Point mutations in a minibinder against DinB

The target was the damage-inducible protein DinB from Alphaproteobacteria.

Target sequence: MSDPAYFQTLADYNRWANALLYGAVAQLSDHARKANRQGFFGSIHNTLNHILVGDRLWMSRFPGQAAYSYKLDDVPFEDFEDLAKARRAQDALIVAFVAAMDGSTLADTLTYTNTRGETFSMQRALILGHFFNHQTHHRGQAHHMLGTAGAEPPPLDLMYYLREKALA

Starting binder sequence: MTLREKIENAASLSDDELIDVLLELGDMIRAGIPVYPGDESGEIKRKVFTPLSQFLHEKDPEALVEMVDEFLRR

Computed backbone of the complex, before any changes:
């Protein structure tokens, strides 16, 4: 039913997009990254931490994945270089995580408990869809805040990645 | 210890030993030598990557990035 190759493309895209976004964010001062820009999580730095928290919480619900205990607004990495290293490692982990899936795995139902203690059952493919949608949603928030900080936001549309990969 | 035995005992390996496993695995994959004979479907390869990637993420995240670049981006 679900195509593992599509999710592999999304994992590779996610890695590509985060490398570009973090490259642009790295050019800001630490003060500018942490300034309250009235984003949903306040700052660029907090938003980037939230994306990582979301990745870890969702992946922890799958078999064989490390467990994490976070509040959704936690900031596990106060130092930007530590956050950037964690992002690179997480993106590599996501690529490997998706590479371990096939069509039968993606069709399976996953039962999990959310941060409020409520139990759900959902097809793994739909959870992965949410996983990458969540990352794109919050990456867009960080992308907007780059503009408000006076930086040049990199173009992050999925189609730019797909065209670039096709010409490589 | 054979590469297969190192992989099966990955949780007990030192960081240097895990890096050696990654390099050896990469050489075998480039040469077309399967880690386990008879793994034409890639199922055993996938079973190895899940626990190894989790271990490397915990113990040596830079080696995890290298593993993905060497084996999963072609």
């Amino acid at each position: 039913m679900s195509d593992p190759a599509y999710f592999q493309t999304l994992a590779d895209y996610n890695r590509w997009a985060n490398a570009l976004l973090y490259g642009a964010v790295a050019q800001l001062s630490d003060h500018a990254r942490k300034a309250n820009r009235q984003g949903f999580f306040g700052s660029i730095h907090n938003t980037l931490n939230h994306i990582l928290v979301g990745d870890r919480l969702w992946m922890s619900r799958f078999p064989g994945q490390a467990a994490y205990s976070y509040k959704l607004d936690d900031v596990p990495f106060e130092d930007f270089e530590d956050l950037a290293k964690a992002r690179r490692a997480q993106d590599a982990l996501i690529v490997a995580f998706v590479a371990a899936m096939d069509g039968s795995t993606l069709a399976d139902t996953l039962t999990y408990t959310n941060t409020r203690g409520e139990t759900f059952s959902m097809q793994r493919a739909l959870i992965l869809g949410h996983f990458f949608n969540h990352q794109t949603h919050h990456r867009g928030q960080a992308h907007h805040m780059l503009g408000t900080a006076g930086a040049e936001p990199p173009p992050l549309d999925l189609m730019y990645y797909l065209r670039e990969k096709a010409l490589a | 210890m054979t590469l297969r035995e190192k992989i099966e005992n990955a949780a007990s390996l030192s960081d240097d030993e895990l890096i050696d496993v990654l390099l050896e695995l990469g050489d075998m994959i480039r040469a077309g030598i399967p880690v386990y004979p008879g793994d034409e479907s890639g199922e055993i390869k996938r079973k190895v990557f899940t626990p190894l990637s989790q271990f490397l993420h915990e113990k040596d995240p830079e080696a995890l990035v290298e593993m993905v670049d060497e084996f999963l981006r072609r």

All structures and changes in binding described here were predicted by computation, and none was measured.

Step 1. The binder was mutated from E to M at position 43, in helix 3. The starting design could not be placed reliably on the target, so E43 had no assignable contacts. Predicted affinity rose sharply, and this variant became the parent, the best design so far and the basis for further mutation. M43 made no stable contact with the target, so the contacts did not explain the gain.

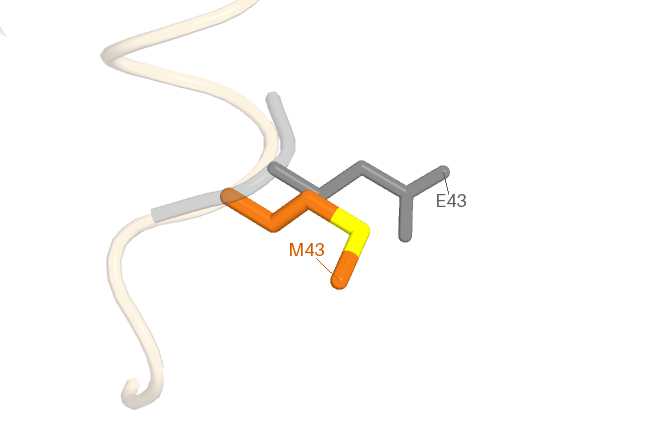
E to M at position 43, with the old binder laid onto the new pose and no target residue near enough to draw; close-ups show old side chains in gray, new ones in orange and target residues in blue. Only one of the repeated predictions is pictured each time, with dashes for its possible hydrogen bonds; some don't hold up in repeat predictions, and the text doesn't count them.

Step 2. Two mutations were combined: E to N at position 58 (helix 3) and L to I at position 72 (helix 4). E58 had grazed target A66, while L72 had packed against target D12, R15 and V95. The modelled interaction suffered badly, and the parent was kept. The variant had no reliable pose. Asparagine and the β-branched isoleucine both suit helices less well than the residues they replaced, so either could have been responsible.

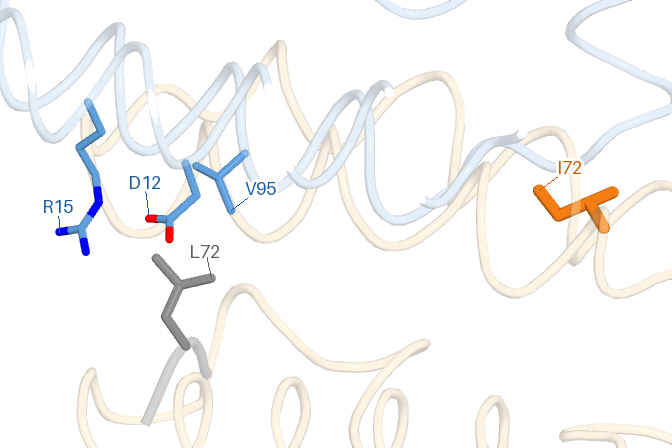
L to I at position 72, laid onto the parent's pose, with target D12, R15 and V95.

Step 3. The mutation was H to F at position 57, in helix 3, where histidine had packed against target A89 and L93. It appeared favorable to predicted binding and was carried forward. F57 met the same two residues, whose nonpolar side chains probably suited a hydrophobic ring better than a polar imidazole.

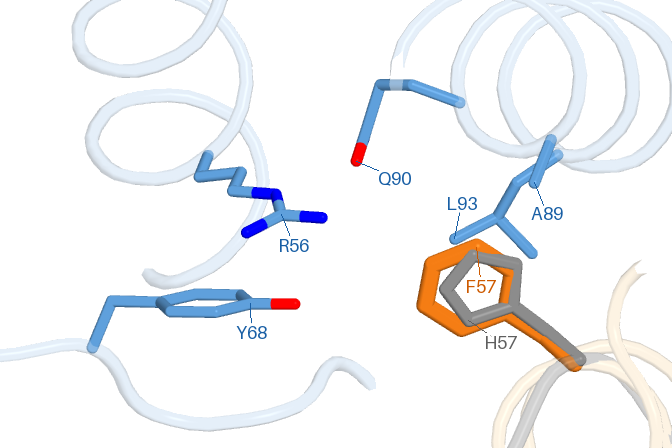
H to F at position 57, with target R56, Y68, A89, Q90 and L93.

Step 4. The next mutation was S to A at position 53, in helix 3. Serine had lightly touched target L93 and A96. The variant kept about the same predicted affinity and was not adopted. Alanine made the same marginal contacts, suggesting that the hydroxyl mattered little.

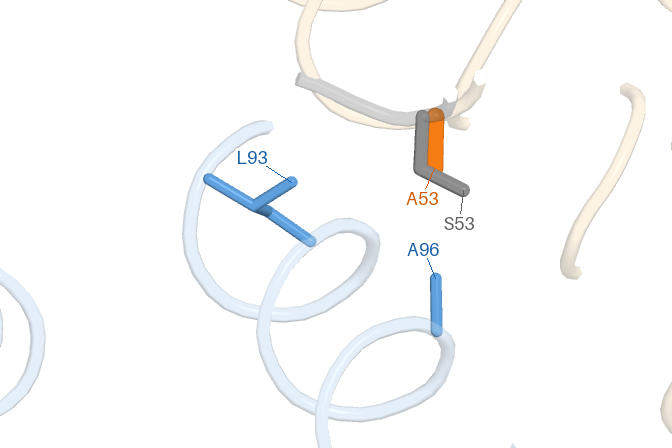
S to A at position 53, with target L93 and A96.

Step 5. R to Q at position 46 (helix 3) was paired with F to Y at position 71 (helix 4). R46 had packed against target A100 and D102, with a hydrogen bond to the A100 backbone and a salt bridge to D102. F71 had rested on target A99. All told, the variant was predicted to bind much as before, and the parent stood. Q46 only brushed target A100 and T105, while Y71 covered target V95 as well as A99. Binder K45 gained packing on target A100, and binder Q54 lost it on target A66. Either the salt bridge was dispensable or the new packing offset its loss.

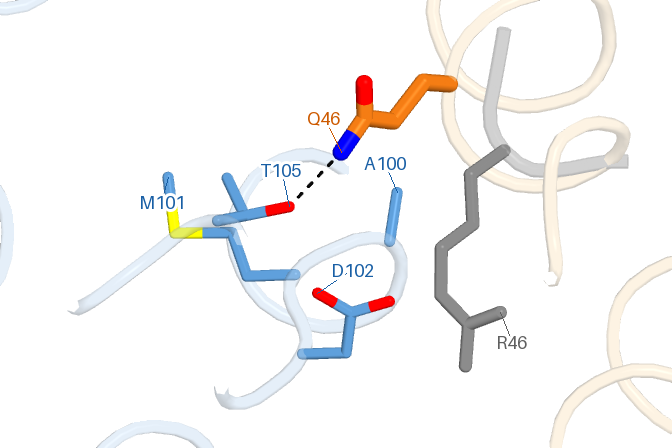
R to Q at position 46, with target A100, M101, D102 and T105.

Step 6. The mutations were E to D at position 8 (helix 1) and P to Q at position 51 (helix 3). Neither original residue had lasting contact with the target. Carrying both, the binder was expected to attach far more firmly, and it became the parent. Neither new residue engaged the target, although binder F71 gained packing on target V95 and binder Q54 lost it on target A66. Removing a proline may have regularized helix 3, but the two mutations were never tested separately.

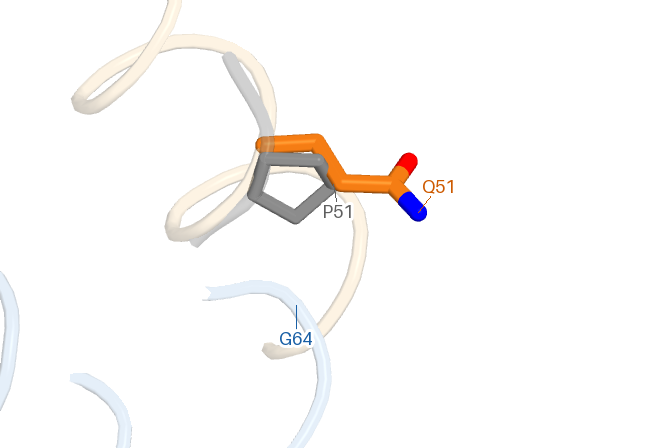
P to Q at position 51, with target G64.

Step 7. Helix 4 received V to F at position 68 and L to Y at position 72. V68 had packed against target A92 and V95, and L72 against target D12, R15 and V95. Predicted affinity fell steeply, and both mutations were discarded. F68 additionally reached target A96, while Y72 hydrogen-bonded to target D12 but left V95. Binder F49 and T50 gained contacts with target A99 and A96, respectively, whereas binder R46 lost target A100 and D102, including its salt bridge. One or both rings may have been too bulky, shifting the binder on the target.

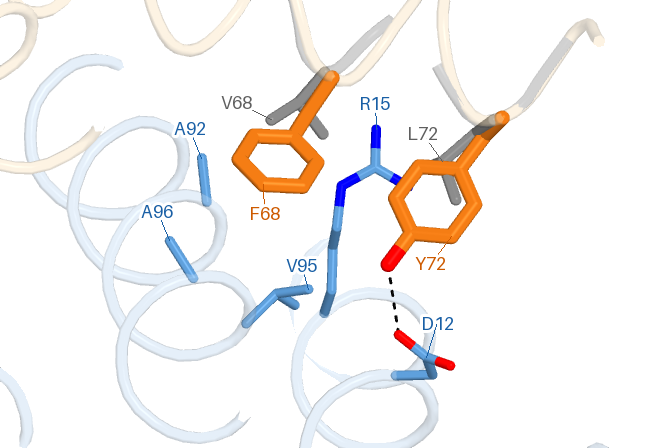
V to F at position 68 and L to Y at position 72, with the old binder laid onto the new pose, beside target D12, R15, A92, V95 and A96.

Step 8. V to L at position 68 was tested alone, again replacing the valine that lay against target A92 and V95. The computed interaction suffered greatly, and valine was retained. L68 kept both contacts and added target R15, but binder F71 lost target V95 and A99, and binder L72 lost target D12. As may have happened with phenylalanine, the larger side chain probably kept helix 4 from seating closely.

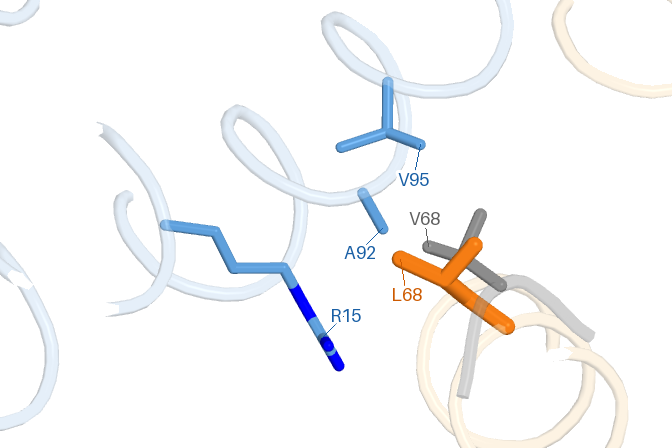
V to L at position 68, with target R15, A92 and V95.

Step 9. The mutation was L to Y at position 64, in helix 4, where leucine had packed against target A92 and L93. It appeared highly unfavorable to predicted binding and was dropped. No dependable pose was obtained. A large ring with a polar hydroxyl plausibly did not fit this nonpolar site.

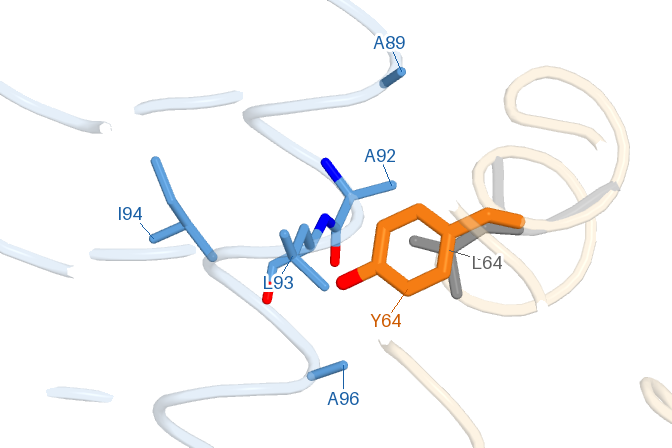
L to Y at position 64, laid onto the parent's pose, with target A89, A92, L93, I94 and A96.

Step 10. The mutation F to L at position 57 replaced the ring lying on target A89 and L93. The variant lost much of its predicted affinity, so phenylalanine stayed. L57 touched the same residues, and binder V68 gained contact with target R15. Since phenylalanine outperformed both histidine and leucine, the site seemed to reward a broad aromatic face together with nonpolar character.

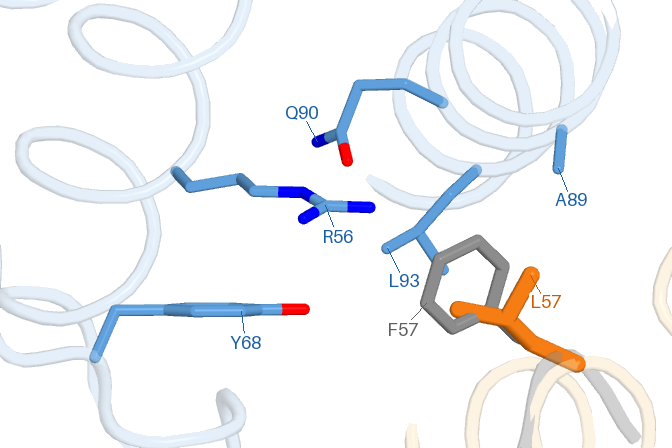
F to L at position 57, with target R56, Y68, A89, Q90 and L93.

Step 11. The mutation was R to F at position 46. In this parent, arginine had packed against target A100 and D102 and formed a salt bridge with D102. Overall, the variant was predicted to bind far more weakly and was set aside. F46 lay against target F62, F97, A100 and M101. Binder I29 reached target A100, the binder S41 backbone hydrogen-bonded to target S104, and binder K45 took over the salt bridge, while binder F71 lost target V95. Because the glutamine variant in step 5 had tolerated losing the arginine, the likelier cause was the ring drawing the binder into a poorer arrangement.

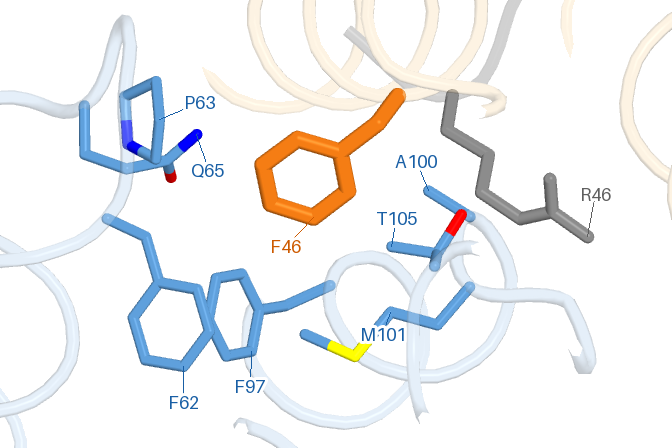
R to F at position 46, with the old binder laid onto the new pose, beside target F62, P63, Q65, F97, A100, M101 and T105.

Step 12. D to E at position 69, in helix 4, lengthened a side chain that had formed a salt bridge with target R15. The binder was expected to attach about as firmly as before, and the parent was unchanged. E69 made only glancing contact with R15, suggesting that the salt bridge contributed little.

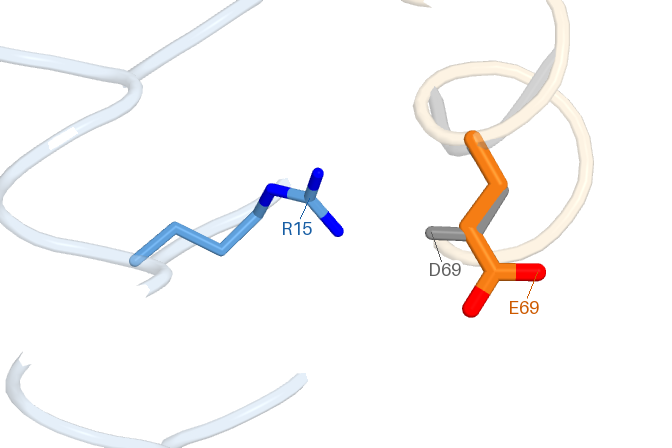
D to E at position 69, with target R15.

Step 13. The mutation was E to D at position 40, a loop residue without persistent target contact. Predicted affinity fell markedly, and glutamate was kept. The variant could not be placed reliably. The contacts offered no explanation, though the shorter side chain might have altered the loop preceding helix 3.

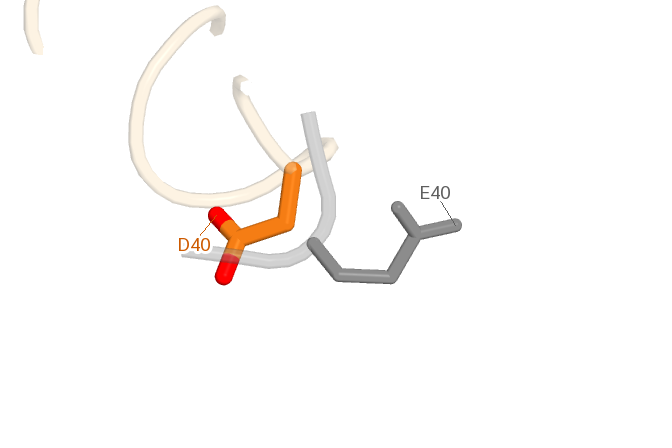
E to D at position 40, with no target residue near enough to draw.

Step 14. E to Q at position 58 removed the charge from a residue that had grazed target A66. The modelled interaction was essentially unaffected, and the mutation was not retained. Q58 lightly touched target A66 and Y68, consistent with a peripheral position where charge mattered little.

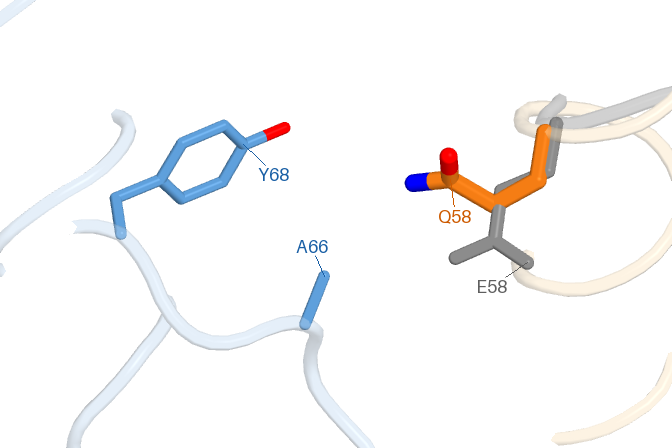
E to Q at position 58, with target A66 and Y68.

Step 15. The mutation was S to A at position 41, a loop residue in faint contact with target D102. It seemed inconsequential for predicted binding, and the parent remained. Alanine kept that faint contact, so the hydroxyl was probably not needed.

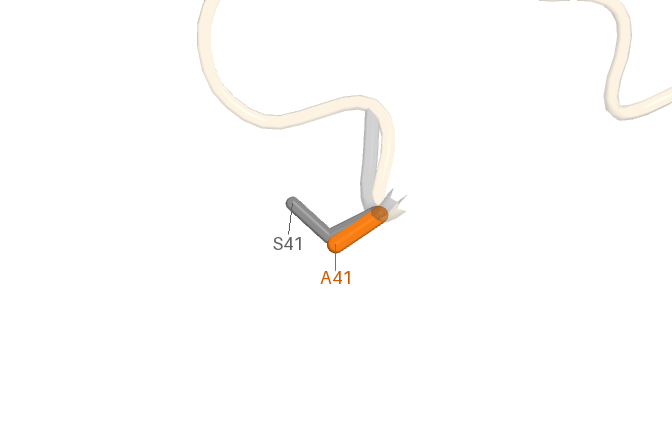
S to A at position 41, with no target residue near enough to draw.

The best design was the one from step 6, carrying E to D at position 8, E to M at position 43, P to Q at position 51 and H to F at position 57. It had a confidently modelled interface and was predicted to bind far better than the starting design.

Final binder sequence: MTLREKIDNAASLSDDELIDVLLELGDMIRAGIPVYPGDESGMIKRKVFTQLSQFLFEKDPEALVEMVDEFLRR

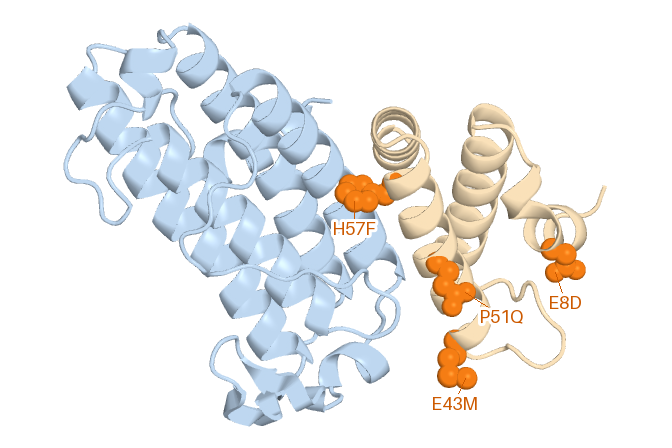
The final complex, with the target in pale blue, the binder in pale orange and side chains that differ from the start as orange spheres.

The predictions favored close nonpolar packing by binder helices 3 and 4 along the target helix running from R88 to A100. From helix 3, F49 covered target A96, and F57 covered target A89 and L93, where a hydrophobic aromatic ring was preferred. From helix 4, L64 lay on target A92 and L93, V65 on R88 and A92, V68 on A92 and V95, F71 on V95 and A99, and L72 on D12, R15 and V95. Compact aliphatic residues were favored at binder positions 64 and 68. Leucine was the safest choice at 72, although its replacements were tested only in pairs.

Salt bridges from binder R46 to target D102 and from binder D69 to target R15 flanked this core, but neither appeared essential. Away from the contacts, the predictions favored M43, E40 and the D8 and Q51 pair in the binder. They argued against added bulk at positions 64 and 68, leucine at 57, phenylalanine at 46 and aspartate at 40, even where a substitution created new contacts.